Interviewer: The target is a YdhG-like domain-containing protein from Propionibacteriaceae, with this sequence: MAENKPQTVDEYVESVPAASREHFDELRRLARESLPAATEVLGYGILGYQVPGRKGRAYISGWRDHVAIYPIPGDDELAAELAPFQRGKGTLWFTLTEPLPAELIRRTLRALLG

The starting binder is an antibody Fv: VH: QVQLQESGPGLVKPSETLSLTCTVSGFSDGIAFWHWVRQAPGKGLEWLGVIFHIFEPTYNTPFTSRLTISVDTSKNQFSLKLSSVTAADTAVYYCARDEPDGDVHWGQGTLVTVSS VL: EIVLTQSPDFQSVTPKEKVTITCRASQSVYENLHWYQQKPDQSPKLLIKHASTLASGIPSRFSGSGSGTDFTLTINSLEAEDAATYYCQQDFSSLVTFGQGTKLEIK

Here is the predicted structure of the unmutated complex.
Amino acid sequence: MAENKPQTVDEYVESVPAASREHFDELRRLARESLPAATEVLGYGILGYQVPGRKGRAYISGWRDHVAIYPIPGDDELAAELAPFQRGKGTLWFTLTEPLPAELIRRTLRALLG
Amino acid sequence: QVQLQESGPGLVKPSETLSLTCTVSGFSDGIAFWHWVRQAPGKGLEWLGVIFHIFEPTYNTPFTSRLTISVDTSKNQFSLKLSSVTAADTAVYYCARDEPDGDVHWGQGTLVTVSS
Amino acid sequence: EIVLTQSPDFQSVTPKEKVTITCRASQSVYENLHWYQQKPDQSPKLLIKHASTLASGIPSRFSGSGSGTDFTLTINSLEAEDAATYYCQQDFSSLVTFGQGTKLEIK
């Protein structure tokens, strides 16, 4: 059989690769701290955050060689600071070989949903 | 395997609306960016626009007044409408699905001819 | 709008030779530069993602390098099937753009 896609937030979190475990857990902690009114949801096969009654969402993910945030916030000044981490149209890509830029990430998450 | 197929009328009259649908099979529910790209006969690739999940689409500047891109996740369909077409809009139209941490999948393309 | 300028527009090359195609961006795209191959009557096919990452199923004779504004696609031993048009593409800015294309022919 089968398909091994997670069906719940807990299943997704368990599926995050060991290589990115530490960075992903830190990213999740920053998301919970920055978005206290948000709930964790499974969306697009990864961990999402949404505030009940609001339309926006933010997503975080862990991969073998990076962790990511989706999407990029619309604030022009913040987007300029995030440019070194941008991959494509809407991915913020953080290498596992450097510490996460925690304060920049907090600002990003608050701008997306805060 | 995710596969994309463009469909719609191959012939559209000037001043009318070109309408295309991209149907996704082999469904993936992961993060993806959905693009429309076109290529006039003998010319290069021209990006039309992109949509990411439920967020607002972004359109190439010449098309902002004529182009609508939308996604219907319940039908696994990605759509394009281009209004007020002229002969300059004759092209092969491609849909593409960009997975940020994976592959980019392209449809086979569909020729749309704008002619009286 | 970020303009991508490829060089050369056209190149006729001998099999087994090394081929280099360049792409220059009008402003920095960091590593958000991708390379596509397109054969006649076919869809574009991704070769290199994010400047240097080889796409799935692409032969190792293809490689990419560069960052910022200057990028290079290299074919280290040209095969006959590599005759095609090659495009660079950036998706760093809100407006995605392609280079004008480089057509490779086999002598």

Where is the site?

Designer: It spans a strand surface bearing target Trp63, His66 and Tyr70, a loop around Tyr44, and another from Gln86 to Thr91. Binder residues are marked VH or VL and numbered sequentially along each chain. Every structure and binding verdict here is a computed prediction, not a measurement.

Interviewer: Does VH Gly30Pro weaken or strengthen the association?

Designer: It is predicted to weaken it. The CDR-H1 glycine only grazes target Tyr44, and the proline candidate cannot be placed reliably. Proline's ring may restrict the loop's backbone unfavorably.

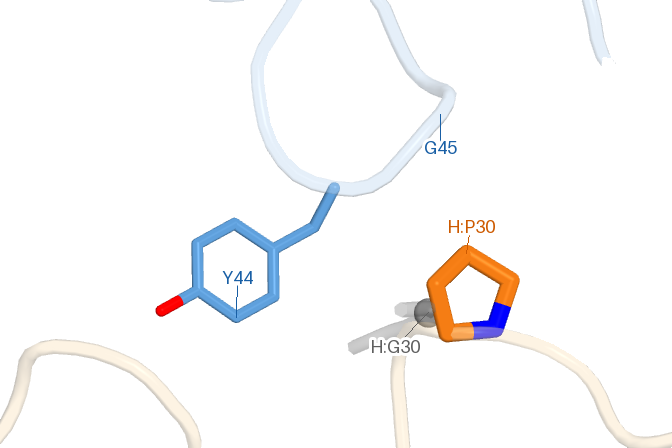
VH Gly30Pro near target Tyr44 and Gly45, with the old residue gray, the new orange and the target blue. The close-ups each come from a single predicted structure, whose polar contacts are dashed; the text goes by what most predictions agree on, which may be fewer bonds.

Interviewer: Is VH Ile31His a weaker or stronger partner?

Designer: Weaker, by prediction. This CDR-H1 isoleucine rests against target Tyr44, Ile46 and Tyr70. Histidine yields no dependable structure, but its polar ring plausibly suits that hydrophobic patch less well.

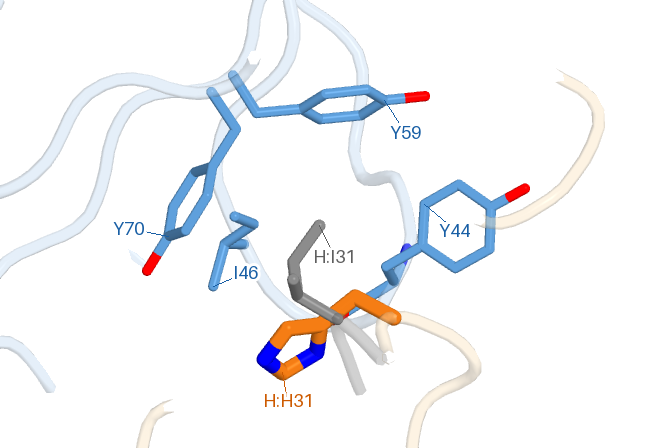
VH Ile31His laid onto the earlier pose, with target Tyr44, Ile46, Tyr59 and Tyr70.

Interviewer: Evaluate VL Val96Asp: better binder, worse, or equivalent?

Designer: A better predicted binder, so it becomes the incumbent, the design that subsequent candidates build on. The CDR-L3 valine merely lies against target Lys89, whereas aspartate forms a salt bridge with it. That charge pairing probably explains the gain, though contacts also shift elsewhere: VH Ile31 reaches target Tyr59, and VH Asp101 loses its hydrogen bond to target Trp63.

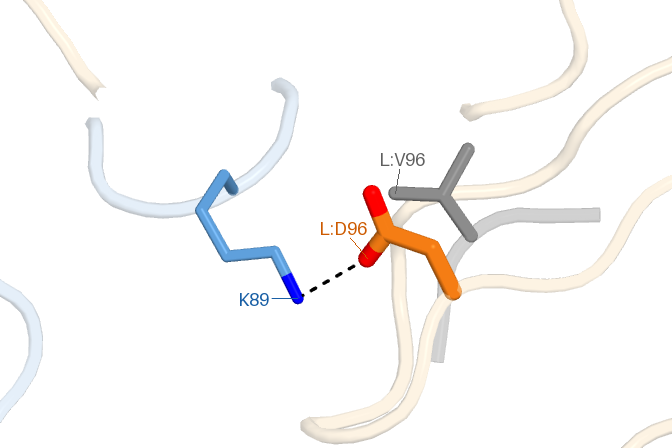
VL Val96Asp beside target Lys89.

Interviewer: Is the binder improved by VH Asp101Glu?

Designer: Greatly, the predictions say, and the substitution is carried forward. Either acid in this CDR-H3 position touches target Trp63 and hydrogen-bonds to His66 and Tyr70, but glutamate also lies against Tyr70. Its extra methylene may let the carboxylate reach its partners more comfortably while adding contact surface.

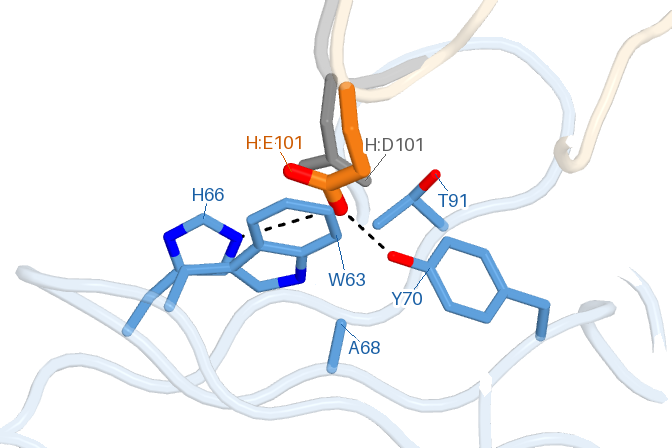
VH Asp101Glu among target Trp63, His66 and Tyr70.

Interviewer: Does VH Gly30Ile weaken or strengthen binding?

Designer: Neither, as modelled, so the incumbent stays. Isoleucine skims target Tyr44 just as glycine does. Bulk seems tolerated, which suggests proline's problem is backbone geometry.

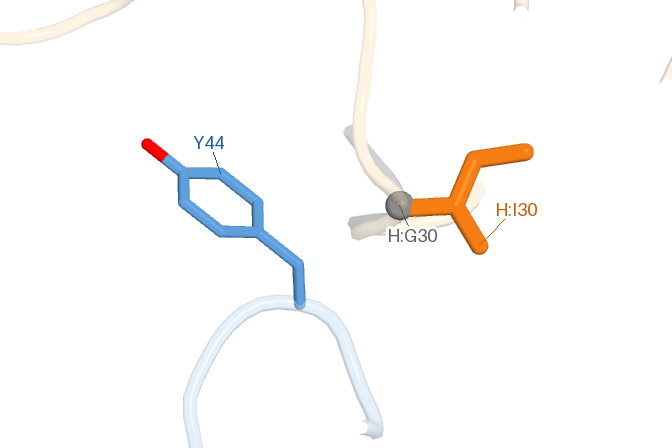
VH Gly30Ile near target Tyr44.

Interviewer: Is VH His53Phe a weaker or stronger partner?

Designer: Apparently neither, in the prediction, and histidine stays. Phenylalanine preserves this CDR-H2 contact with target Tyr44 but gives up the hydrogen bond, while VL Asp91 gains a backbone bond to target Lys89. The ring contact may matter more than the lost bond.

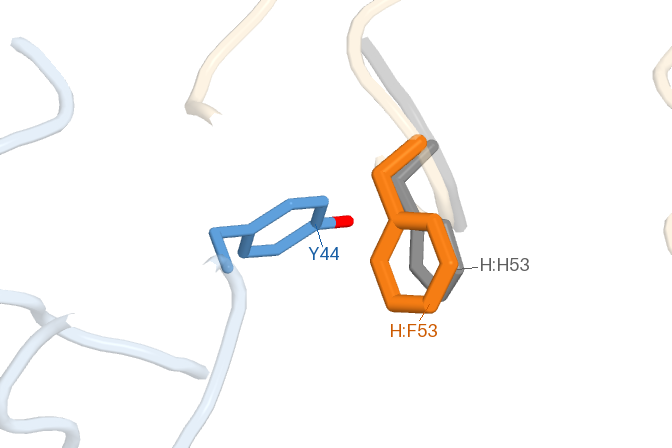
VH His53Phe beside target Tyr44.

Interviewer: How does VH Asp29Tyr rate: better, worse, or equivalent?

Designer: Equivalent in computed binding, so it is not kept. A CDR-H1 salt bridge to target Lys5 gives way to packing against Lys5, Tyr44 and Gly45, seemingly an even trade.

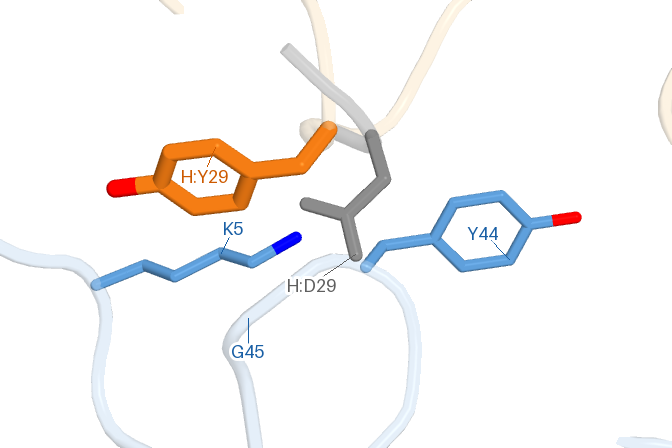
VH Asp29Tyr with target Lys5, Tyr44 and Gly45.

Interviewer: Does VH Glu101Trp improve the binder?

Designer: It appears not; predicted binding worsens sharply. Glutamate hydrogen-bonds to target His66 and Tyr70, while the tryptophan candidate has no trustworthy placement. A large indole presumably cannot stand in for the carboxylate.

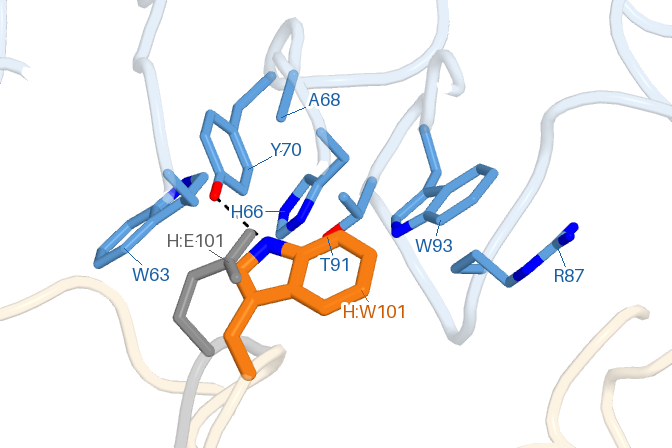
VH Glu101Trp with target Trp63, His66, Tyr70 and neighbors.

Interviewer: Does VH Phe55Arg weaken or strengthen the association?

Designer: It is expected to do neither, and phenylalanine remains. In CDR-H2, the ring meets target Arg57 and Pro71; arginine retains only Pro71. New contacts elsewhere, including VH Phe52 with target Tyr59, may compensate.

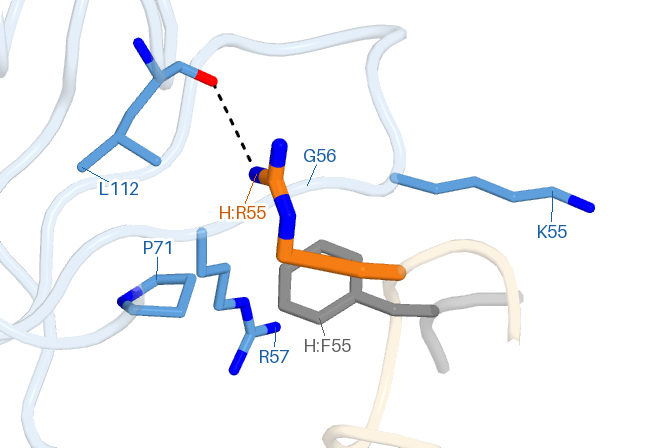
VH Phe55Arg near target Lys55, Arg57 and Pro71.

Interviewer: Is VL Asn32Leu a weaker or stronger partner?

Designer: Far weaker, as computed. The CDR-L1 asparagine hydrogen-bonds to the backbone of target Gln86 and Gly88 and leans on Arg87. Leucine just touches Gln86. It is similar in size but lacks the amide, so it probably leaves those backbone groups without partners.

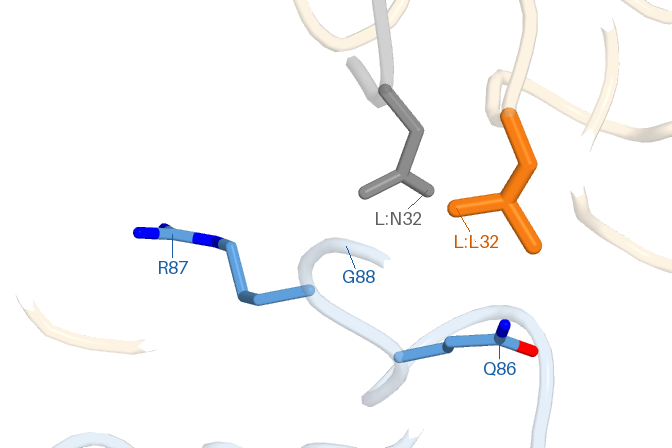
VL Asn32Leu beside target Gln86, Arg87 and Gly88.

Interviewer: Evaluate VH Pro100Glu: better, worse, or equivalent?

Designer: Better, by prediction, making it the new incumbent. The CDR-H3 proline hardly reaches target Tyr70 and Thr91. Glutamate settles against target Gly88 and Lys89, hydrogen-bonding to the backbone of Lys89, Gly90 and Thr91 and to the Thr91 side chain. That loop seems to offer a cradle of hydrogen-bond donors suited to a carboxylate.

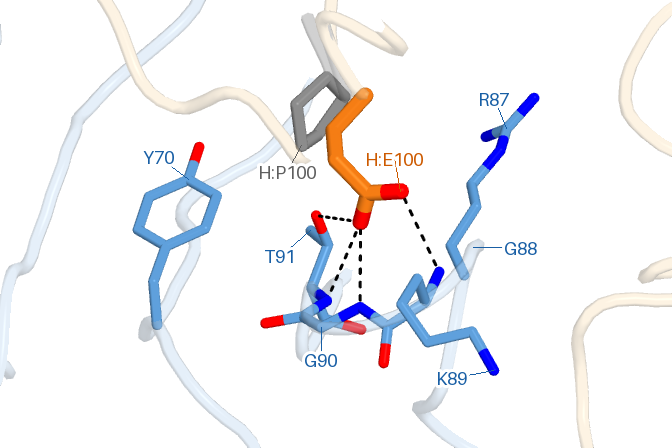
VH Pro100Glu with target Tyr70 and Arg87 through Thr91.

Interviewer: Is the binder improved by VH Glu56Lys?

Designer: It appears not; modelled binding is about the same, and the incumbent stands. Neither residue at this CDR-H2 position holds a lasting contact with the target, which likely explains why reversing the charge matters so little.

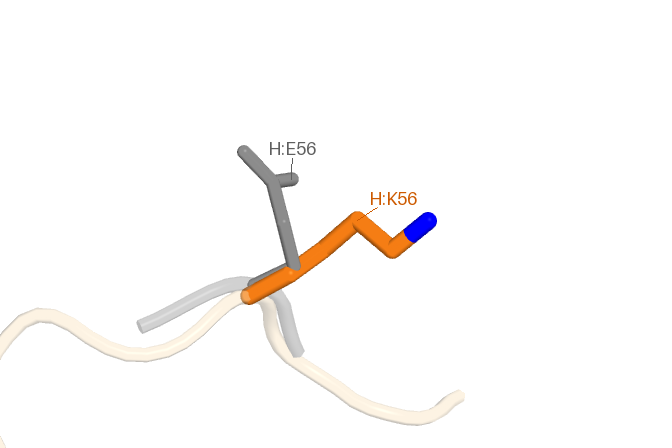
VH Glu56Lys, with no target residue close enough to draw.

Interviewer: Does VL His50Glu weaken or strengthen binding?

Designer: It weakens predicted binding. Both residues hydrogen-bond from CDR-L2 to the backbone of target Gly88, and glutamate adds contact with Arg87, though no salt bridge. Elsewhere, VH Phe52 parts from target Tyr44. These contacts do not clearly explain the decline.

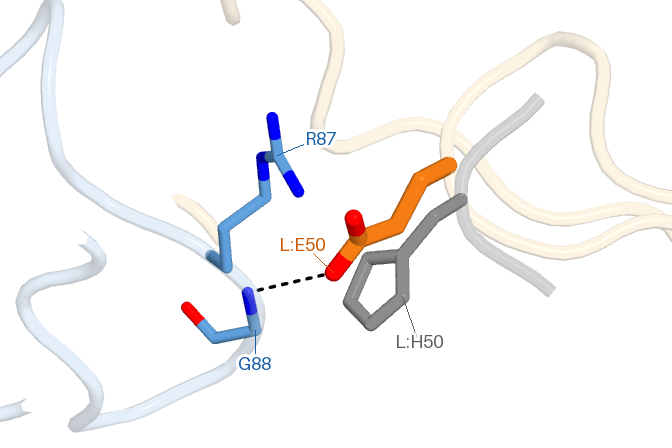
VL His50Glu beside target Arg87 and Gly88.

Interviewer: Is VH Gly30Arg a weaker or stronger partner?

Designer: Neither, it appears from the prediction, so glycine stays. Even this long side chain only brushes target Tyr44. VH His35 and VL Asp91 pick up contact with target Lys89, without evident benefit.

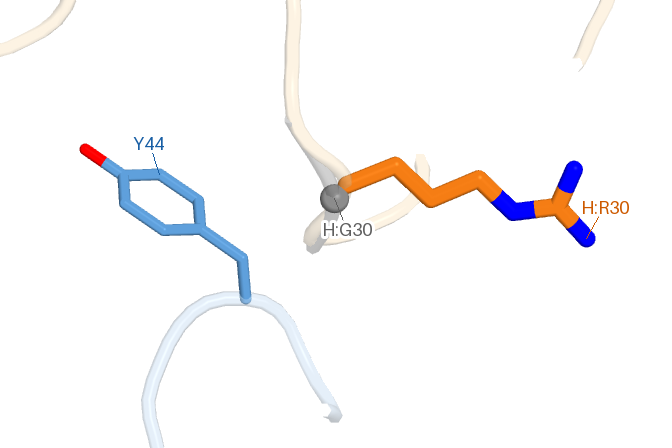
VH Gly30Arg near target Tyr44.

Interviewer: With VH Glu100 now alongside, is VH Glu101Trp better, worse, or equivalent?

Designer: A much worse predicted binder again. Tryptophan sits against target Trp63, Ala68 and Thr91 but forfeits glutamate's hydrogen bonds to His66 and Tyr70. VH Ile31 also loses target Ile46 and Tyr59, so the bulk may disturb the wider fit.

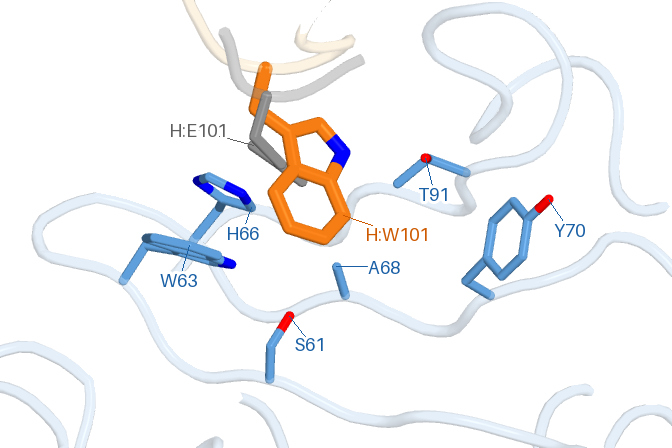
VH Glu101Trp among target Trp63, His66, Ala68, Tyr70 and Thr91.

Interviewer: Does VH His35Thr improve the binder?

Designer: Apparently not; computed binding worsens. Either CDR-H1 residue scarcely meets target Lys89, but the lysine's other partners change. It loses hydrogen bonds to the backbone of VL Ser93 and VL Ser94, while gaining contacts that include a salt bridge with VH Asp98. Histidine may help indirectly by shaping this pocket.

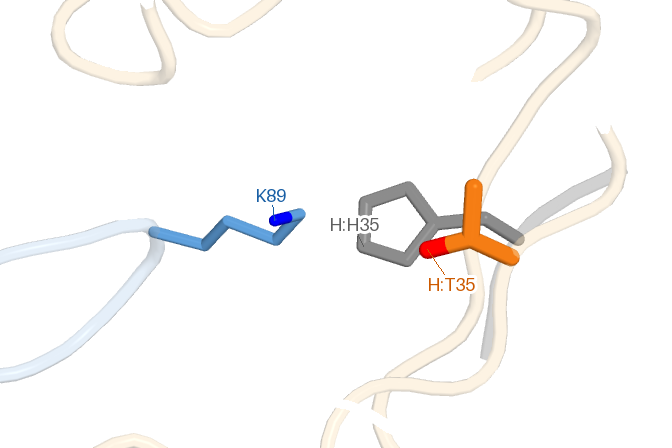
VH His35Thr near target Lys89.

Interviewer: Which design is best overall?

Designer: The one carrying VL Val96Asp + VH Asp101Glu + VH Pro100Glu. It is predicted to bind far better than the start, with a confidently modelled interface.

Its sequence is: VH: QVQLQESGPGLVKPSETLSLTCTVSGFSDGIAFWHWVRQAPGKGLEWLGVIFHIFEPTYNTPFTSRLTISVDTSKNQFSLKLSSVTAADTAVYYCARDEEEGDVHWGQGTLVTVSS VL: EIVLTQSPDFQSVTPKEKVTITCRASQSVYENLHWYQQKPDQSPKLLIKHASTLASGIPSRFSGSGSGTDFTLTINSLEAEDAATYYCQQDFSSLDTFGQGTKLEIK

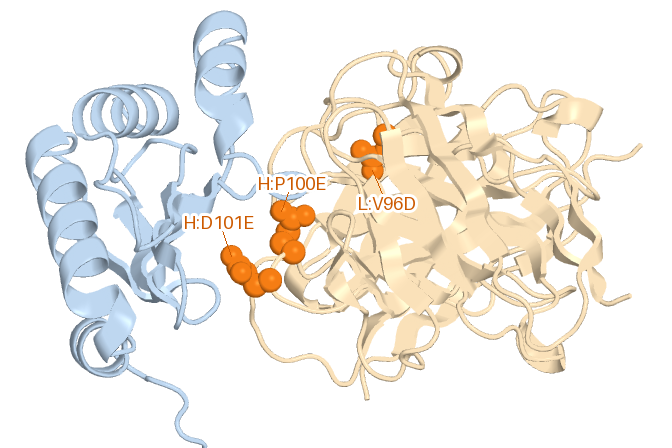
The final complex, with the target pale blue, the binder pale orange and the changed side chains as orange spheres.

Interviewer: What does this target want from a binder?

Designer: The predictions favor acids with specific partners: aspartate at VL 96 for target Lys89, glutamate at VH 100 for the target's Lys89 to Thr91 loop, and glutamate at VH 101 for target His66 and Tyr70. They also favor an amide at VL 32 to meet the target's backbone, and a hydrophobic side chain at VH 31 against target Tyr44, Ile46, Tyr59 and Tyr70.

They disfavor proline at VH 30, tryptophan at VH 101, leucine at VL 32 and histidine at VH 31. Histidine fares better than threonine at VH 35 and better than glutamate at VL 50, so adding negative charge is not enough by itself. VH 29, 53, 55 and 56 tolerate the substitutions tried, with no predicted gain.